Replacements in a minibinder against a Heimdallarchaeum HIT family protein

The target is a HIT family protein from Heimdallarchaeum, possibly a single domain of it: MGCSWCDLDNSSNYFIYTSEHFNVYLSEDQSLLGRLILVLNRHASSLSDLTSEEIQDFFSNVKIIEKTLAESFGATMFNWSCLMNNSYKEQPCFPHVHWHCRPPYAHDVSFTGQVFSDPDFAHHYNNKRKLTVSSEVQHMIITSIRTSIKNNFTIL

Starting binder: SVPVEREDLRRLYDAVFEGIEDPTPENVEAAKKALRFLRAARNGTFDEDDRREMRELLAELDARQ

The two are predicted to dock like this:
């Protein structure tokens, strides 16, 4: 159909885990260690189209992800945004609800011997600053997140 | 609503964790279904239709062995 979010394969090397209504992927840009994206499983073009169950599931993911990123990497805070701009850069456009989770850090983070710094902490993001990590580091980030997520699932 | 047996709860969590550890399309789909049943159980809205559908899911997973 032309929507790249609908076609995103859960066998992607960026795939982290699934919830009831979202698939979760690591962002290609790791200037903020652990930055990830939640993609709605259904094609909906606006937040106002989400069902009550989808809204509840989003916030369930927020609880798990924030705890996970704090435990795994020491994230200081979390900015959640549903930014639709890129969906409108090409025609025809197919806007699809997705959320960015950006975890800013008030300190340097050492992960796998690599230091991640956040010089813009508490200020506007620098759109020119992008960090791509090696495939090995990407896998280690995903593995760390998956391990912590398993520990943070609520059990009845 | 109806109660969910302890063994069925364990098997639902196993399906969720399998979708994390080995995220094939089949395992991810099963995980999403299991998450729905776990939510219904937690919220007290798990009914007889849910039980039938849950048992179908668990039977399908057993058949994959």
């Amino acid at each position: 159909m032309g929507c790249s979010w609908c076609d995103l394969d859960n066998s992607s090397n960026y795939f982290i885990y699934t919830s009831e209504h979202f698939n979760v992927y690591l962002s290609e840009d790791q200037s903020l260690l652990g930055r990830l994206i939640l993609v709605l499983n259904r094609h909906a073009s606006s937040l106002s189209d989400l069902t009550s169950e989808e809204i509840q599931d989003f916030f369930s993911n927020v609880k798990i992800i924030e705890k996970t990123l704090a435990e795994s990497f020491g994230a200081t805070m979390f900015n959640w945004s549903c930014l639709m701009n890129n969906s409108y850069k090409e025609q025809p456009c197919f806007p699809h609800v997705h959320w960015h989770c950006r975890p800013p850090y008030a300190h340097d983070v050492s992960f796998t011997g690599q230091v991640f710094s956040d010089p813009d902490f508490a200020h506007h993001y620098n759109n020119k600053r992008k960090l791509t990590v090696s495939s090995e580091v990407q896998h280690m980030i995903i593995t760390s997140i998956r391990t912590s997520i398993k520990n943070n699932f609520t059990i009845l | 609503s109806v109660p969910v047996e302890r063994e069925d709860l364990r098997r639902l969590y196993d399906a969720v964790f399998e979708g994390i550890e080995d995220p094939t399309p089949e395992n991810v789909e099963a995980a999403k279904k299991a998450l729905r049943f776990l939510r219904a159980a937690r919220n007290g809205t798990f009914d007889e239709d849910d039980r039938r559908e849950m048992r179908e899911l668990l039977a399908e997973l057993d058949a994959r062995q």

None of these binders has been made or tested; all structures and binding effects are computed predictions.

Q: Judge the binder mutant P23Q/V28T/R39E: does predicted binding drop?

A: Yes, it drops, and the starting design remains the running best. Originally, binder P23 rests against target F15, binder V28 against target N10 and T18, and binder R39 forms a salt bridge with target E20. The mutant cannot be placed reliably. Repulsion between glutamates may contribute, as may making two nonpolar contacts polar.

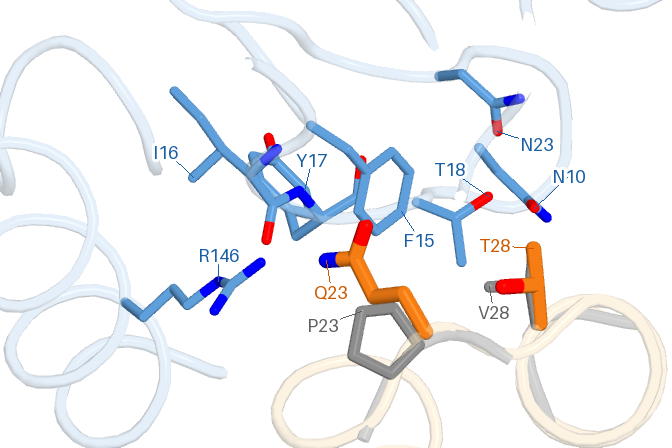
P23Q/V28T overlaid on the earlier pose near target N10, F15 and T18, with old side chains gray, new ones orange and target residues blue. Here and below, any dashes link polar atoms that lie close in one sampled model; a bond that most other predictions lack is treated as absent in the text.

Q: Does P25G strengthen how the binder holds onto the target?

A: Yes, it strengthens predicted binding and becomes the running best. Proline and glycine alike only graze target N10 from the binder's second helix. Binder K32 also loses hydrogen bonds to target T18, N23 and the S19 backbone. Glycine may let the backbone relax, but the contacts do not explain the gain.

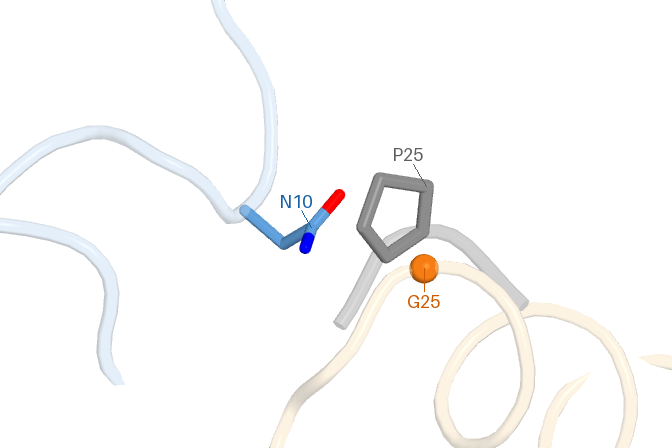
P25G beside target N10.

Q: Does Y13K/I20L represent an improvement in binding?

A: No, a predicted regression. In the binder's first helix, Y13 brushes target F153 and L156, while I20 lies against target R146, K150 and F153. The mutant sits elsewhere: its K13 forms a salt bridge with target D9 and a hydrogen bond to S11, and its L20 meets target S4, W5 and L8. These contacts apparently do not make up for the original ones.

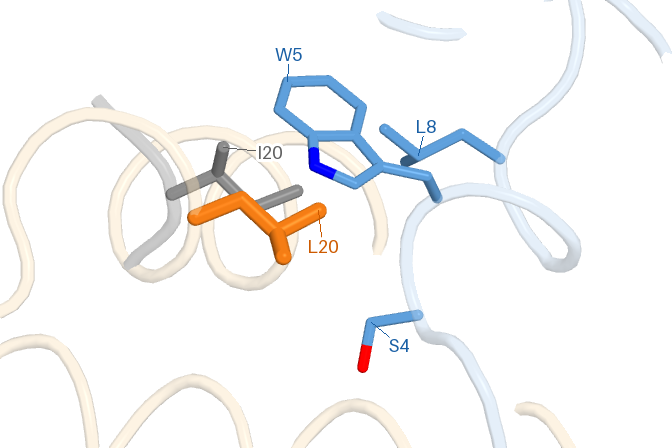
I20L near target S4, W5 and L8, with the old binder overlaid on the new pose.

Q: Could you say whether F17L is likely to hurt the interaction?

A: Yes, it is predicted to hurt badly. Binder F17, in the first helix, leans on target K150, and with leucine no dependable binding arrangement emerges. The smaller side chain may leave too little contact in this sequence context.

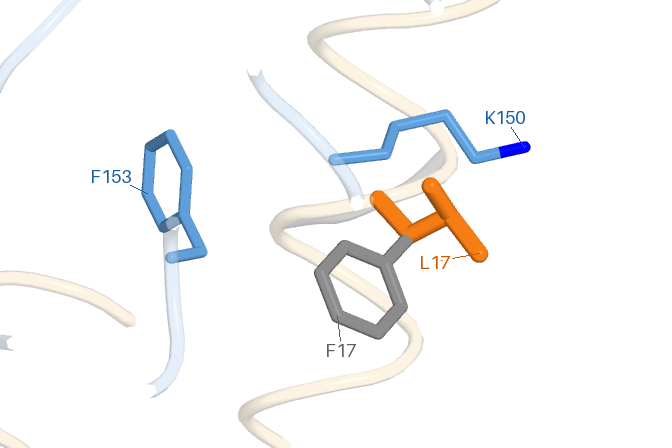
F17L overlaid on the earlier pose near target K150 and F153.

Q: Judge E21Q/R36M: does predicted binding drop?

A: Yes, it drops. Binder E21, in the first helix, has a salt bridge with target K150, and binder R36, in the second, lies against target E20. The mutant docks differently, with Q21 on target I37 and M36 lacking a steady partner. Both replacements remove a charge that complements the target, which may explain the move.

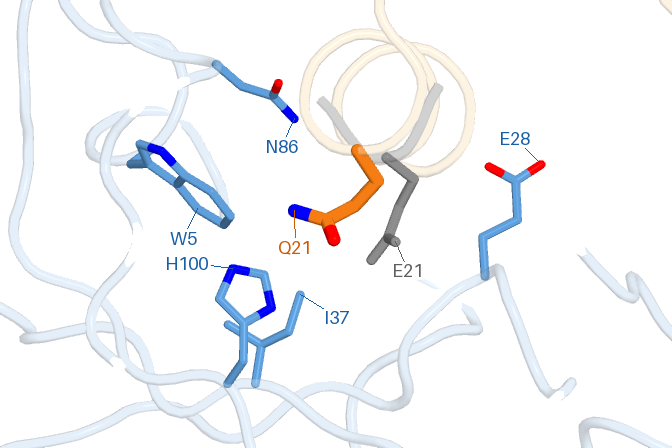
E21Q near target W5, E28 and I37, with the old binder overlaid on the new pose.

Q: Does V16L/K32A/L35I/R36L strengthen the binder's hold?

A: No, predicted binding gets much weaker. In the running best, V16 contacts target F153, K32 contacts target T18, L35 spans target S19, E20 and F153, and R36 meets target E20. The mutant has no credible placement. Reshaping the packing around F153 while removing positive charges may be too disruptive, though no single replacement can be blamed.

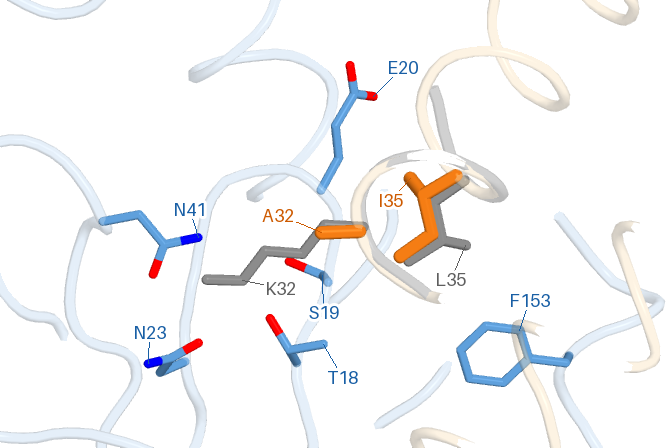
K32A/L35I overlaid on the earlier pose near target T18, S19, E20 and F153.

Q: Does Y13K/F17L represent an improvement in binding?

A: Yes, a predicted improvement, and both replacements join P25G in the running best. Binder K13 settles against target F153, which tyrosine only brushed, and binder L17 reaches F153 as well as target K150. Binder I20 loses its contact with F153, and binder E21 keeps only its salt bridge with K150. Since F17L alone fares badly, Y13K makes the difference here, perhaps because lysine's slender hydrocarbon stem lets both side chains approach the ring.

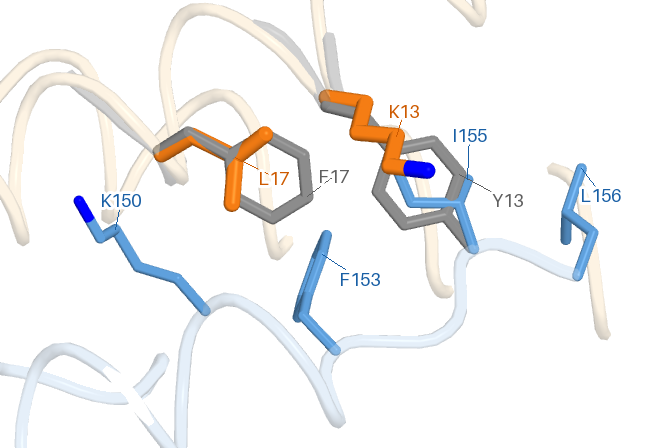
Y13K/F17L near target K150, F153, I155 and L156.

Q: Is L17I/R36H/R42H likely to hurt the interaction?

A: Yes, it is expected to hurt greatly. Binder L17 covers target K150 and F153, while in the second helix R36 meets target E20 and R42 skims target L156. The mutant's position is uncertain. Isoleucine branches nearer the backbone than leucine, and histidine is shorter than arginine and mostly neutral, so lost reach is a possible cause.

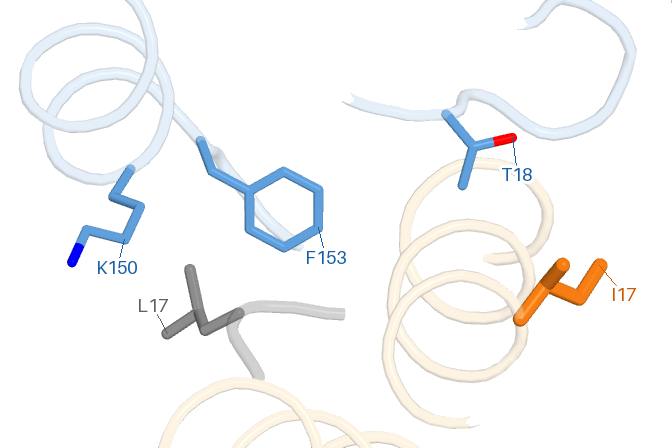
L17I overlaid on the earlier pose near target T18, K150 and F153.

Q: Judge I20A/P23E/L35I: does predicted binding drop?

A: Yes, it drops. Beforehand, binder I20 touches target R146 and K150, loop residue P23 touches target F15 and R146, and L35 touches target S19, E20 and F153. The mutant relocates, putting A20 on target W5, I35 on target S4, and E23 in a salt bridge with target R102. Having less nonpolar surface may make the original site less attractive.

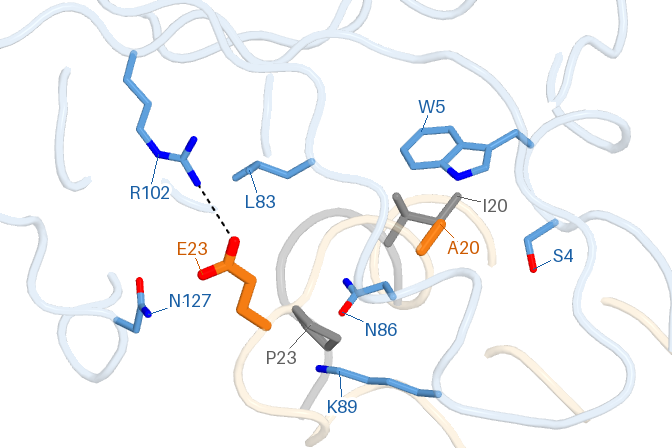
I20A/P23E near target W5, N86 and R102, with the old binder overlaid on the new pose.

Q: Does P3A/A31R strengthen how the binder holds on?

A: No, modelled binding gets far weaker. Binder P3, in the opening loop, has no lasting target contact, and A31, in the second helix, only just reaches target T18. The mutant cannot be docked with confidence. Such sparse contacts neither explain the loss nor show which replacement causes it.

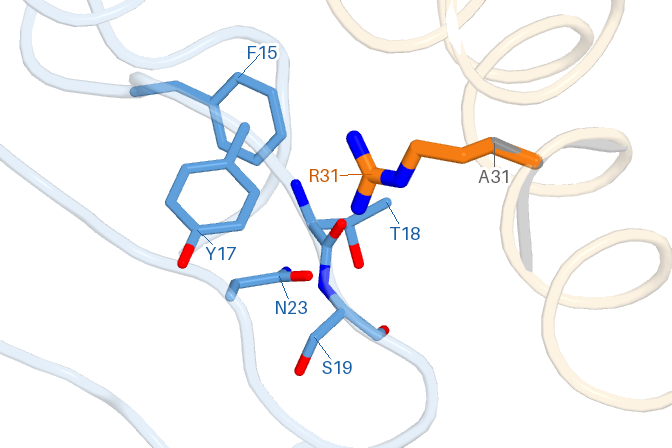
A31R overlaid on the earlier pose near target Y17, T18 and S19.

Q: Does V16M/L17W/E21Q/R36H represent an improvement in binding?

A: No, a large predicted regression. Binder V16 and L17 both touch target F153, E21 pairs with target K150, and R36 rests on target E20. No reliable complex emerges for the mutant. Larger side chains could crowd F153, and the other replacements give up favorable charges.

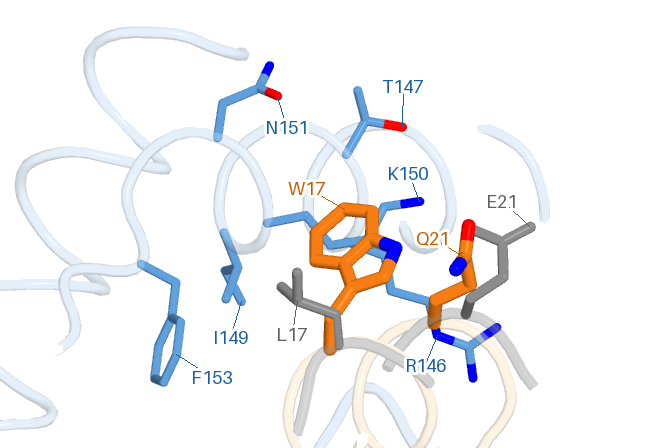
L17W/E21Q overlaid on the earlier pose near target R146, K150 and F153.

Q: Could you say whether I20L alone is likely to hurt the interaction?

A: Yes, the predicted harm is severe. Binder I20 lies along target R146 and K150, whose long stems can accommodate a nonpolar neighbor. With leucine, the binder has no well-defined position. The two side chains match in size and are both nonpolar, so shape presumably matters in this version of the binder.

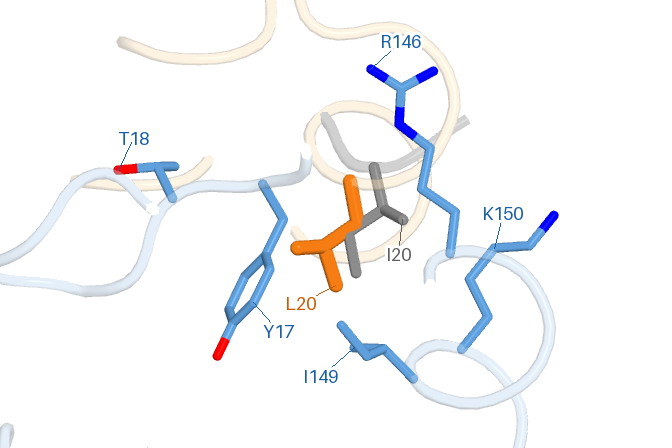
I20L overlaid on the earlier pose near target R146, I149 and K150.

Q: Judge L35F: does predicted binding drop?

A: Yes, it drops sharply. Binder L35 touches target S19, E20 and F153; phenylalanine trades F153 for target T18, and binder R39 stops resting against E20. New hydrogen bonds, from binder K13 to the target's L156 backbone and binder N43 to target Q56, do not compensate. The ring may be too bulky for the second helix to sit well.

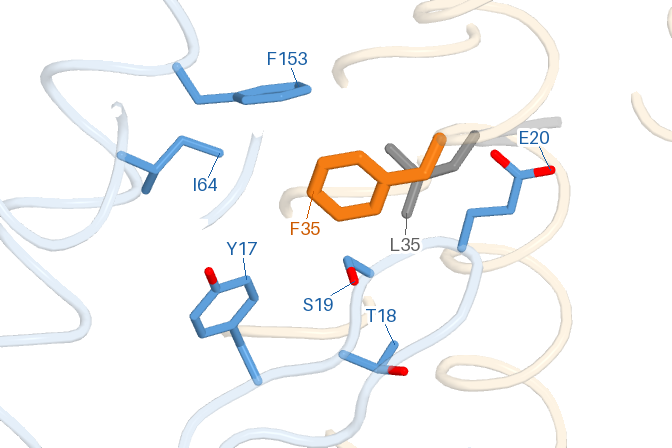
L35F near target T18, S19, E20 and F153.

Q: Does A31R/N43E/D49E/L58F strengthen the binder's hold?

A: Yes, it strengthens computed binding, and all four replacements enter the running best. Where alanine hardly reached target T18, binder R31 lies against it and hydrogen bonds to its backbone. Binder E43 grazes target Q56, while E49 and F58, in the binder's third helix, have no steady target contact. Arginine's long reach suits a backbone partner, but A31R fares badly alongside P3A, so it cannot take sole credit.

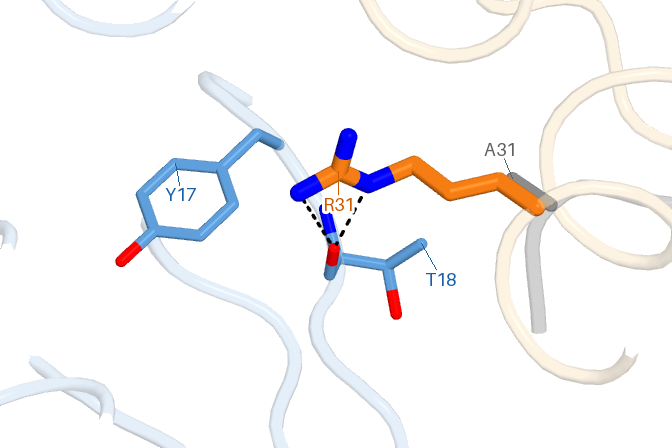
A31R near target Y17 and T18.

Q: Does E5L/V16I/I20L represent an improvement in binding?

A: Yes, a predicted improvement, making this the running best. Binder L5, in the opening loop, stays off the interface. Like their predecessors, binder I16 touches target F153 and binder L20 touches target R146, I149 and K150. The gains lie elsewhere: binder L9 now meets target I155, and binder L38 meets target F153 and I155. The helices may fit this nonpolar patch more closely. I20L, unfavorable earlier, is evidently acceptable in this company.

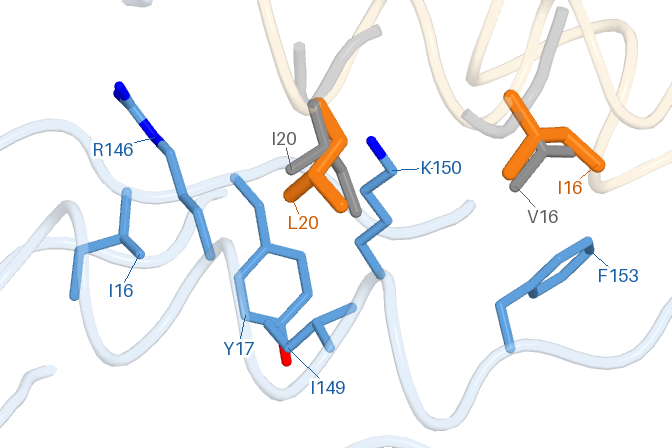
V16I/I20L near target R146, I149, K150 and F153.

Q: Is L9R/L20R likely to hurt the interaction?

A: Yes, it is expected to hurt a great deal. In the binder's first helix, L9 covers target I155 and L20 nestles among target R146, I149 and K150. The mutant finds no convincing position. Both arginines bring charge to nonpolar contacts, and the one at position 20 may also be repelled by R146 and K150.

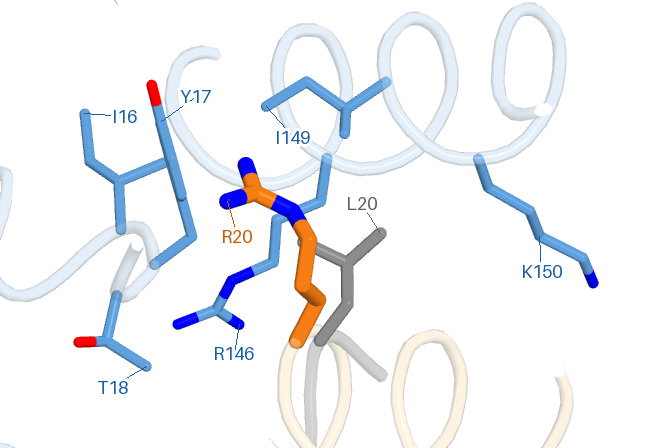
L20R overlaid on the earlier pose near target R146, I149 and K150.

Q: Judge K13R/L35G: does predicted binding drop?

A: Yes, it drops steeply. Binder K13 rests on target F153 and I155, and binder L35 on target S19. The mutant shifts, with R13 against target L8, D9 and S12, forming a salt bridge with D9, and G35 scarcely reaching target D7. Glycine removes packing and may loosen the helix, while arginine may favor the acidic alternative site.

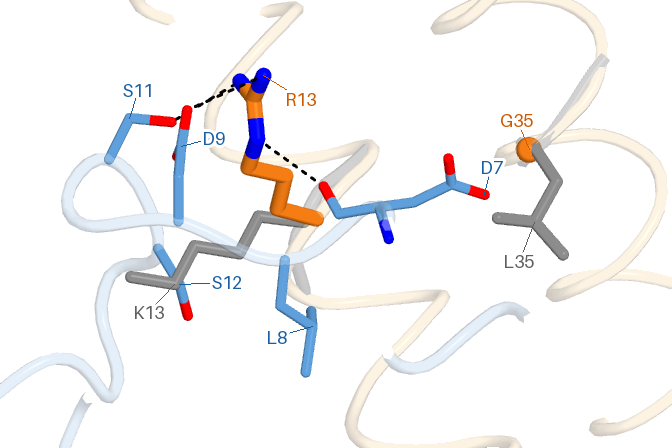
K13R/L35G near target D7, L8, D9, S11 and S12, with the old binder overlaid on the new pose.

Q: Does L9V/D47T/R51D/E56A strengthen how the binder holds on?

A: No, predicted binding gets much weaker. The binder docks differently, and its shorter V9 has no steady partner, whereas L9 touched target I155. Binder positions 47, in a loop, and 51 and 56, in the third helix, lack lasting target contacts before and after. Losing leucine's reach may matter, but the charge changes could also disturb the binder's fold.

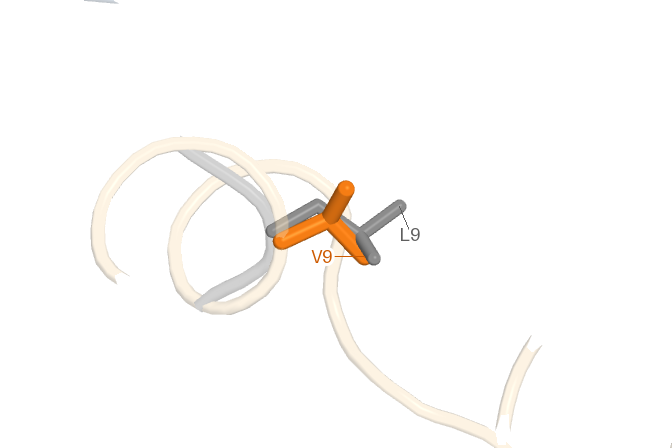
L9V with the old binder overlaid on the new pose and no target residue close enough to draw.

The best design overall carries E5L/Y13K/V16I/F17L/I20L/P25G/A31R/N43E/D49E/L58F. It has a confidently modelled interface and is predicted to bind far better than the starting binder.

Its sequence: SVPVLREDLRRLKDAILEGLEDPTGENVEARKKALRFLRAAREGTFDEEDRREMRELFAELDARQ

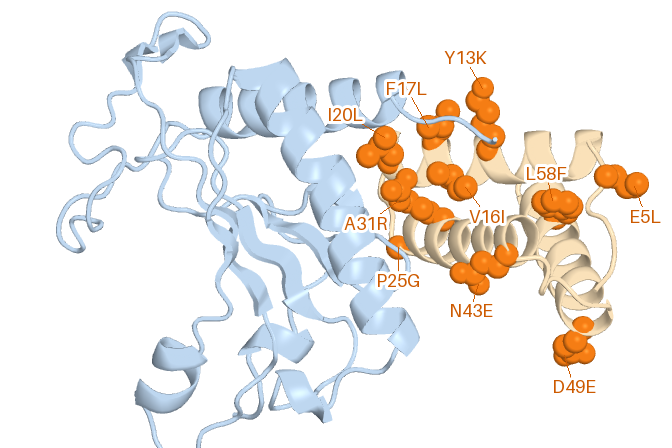
The whole final complex, with the target pale blue, the binder pale orange and side chains that differ from the start as orange spheres.

For this target, the predictions favor hydrocarbon packing around its I149, F153 and I155 and along its R146 and K150. The binder supplies this through L9, I16, L17, L20 and L38, and probably the stem of K13. Context matters: L17 succeeds only alongside K13, and L20 only after other replacements.

The favored binder also places small nonpolar side chains, P23 and V28, against target F15, and keeps leucine at position 35 against target S19. Long or charged side chains complete the interface: binder E21 pairs with target K150, binder R36 and R39 meet target E20, binder R31 and K32 lie on target T18, and binder R42 hydrogen bonds to the target backbone from T154 to L156.

The predictions disfavor phenylalanine at binder position 35. With less certainty, because these replacements come in groups, they also argue against removing the charges facing target E20 and K150, replacing binder P23 with a polar residue, and putting arginine or a smaller side chain at binder positions 9 and 20.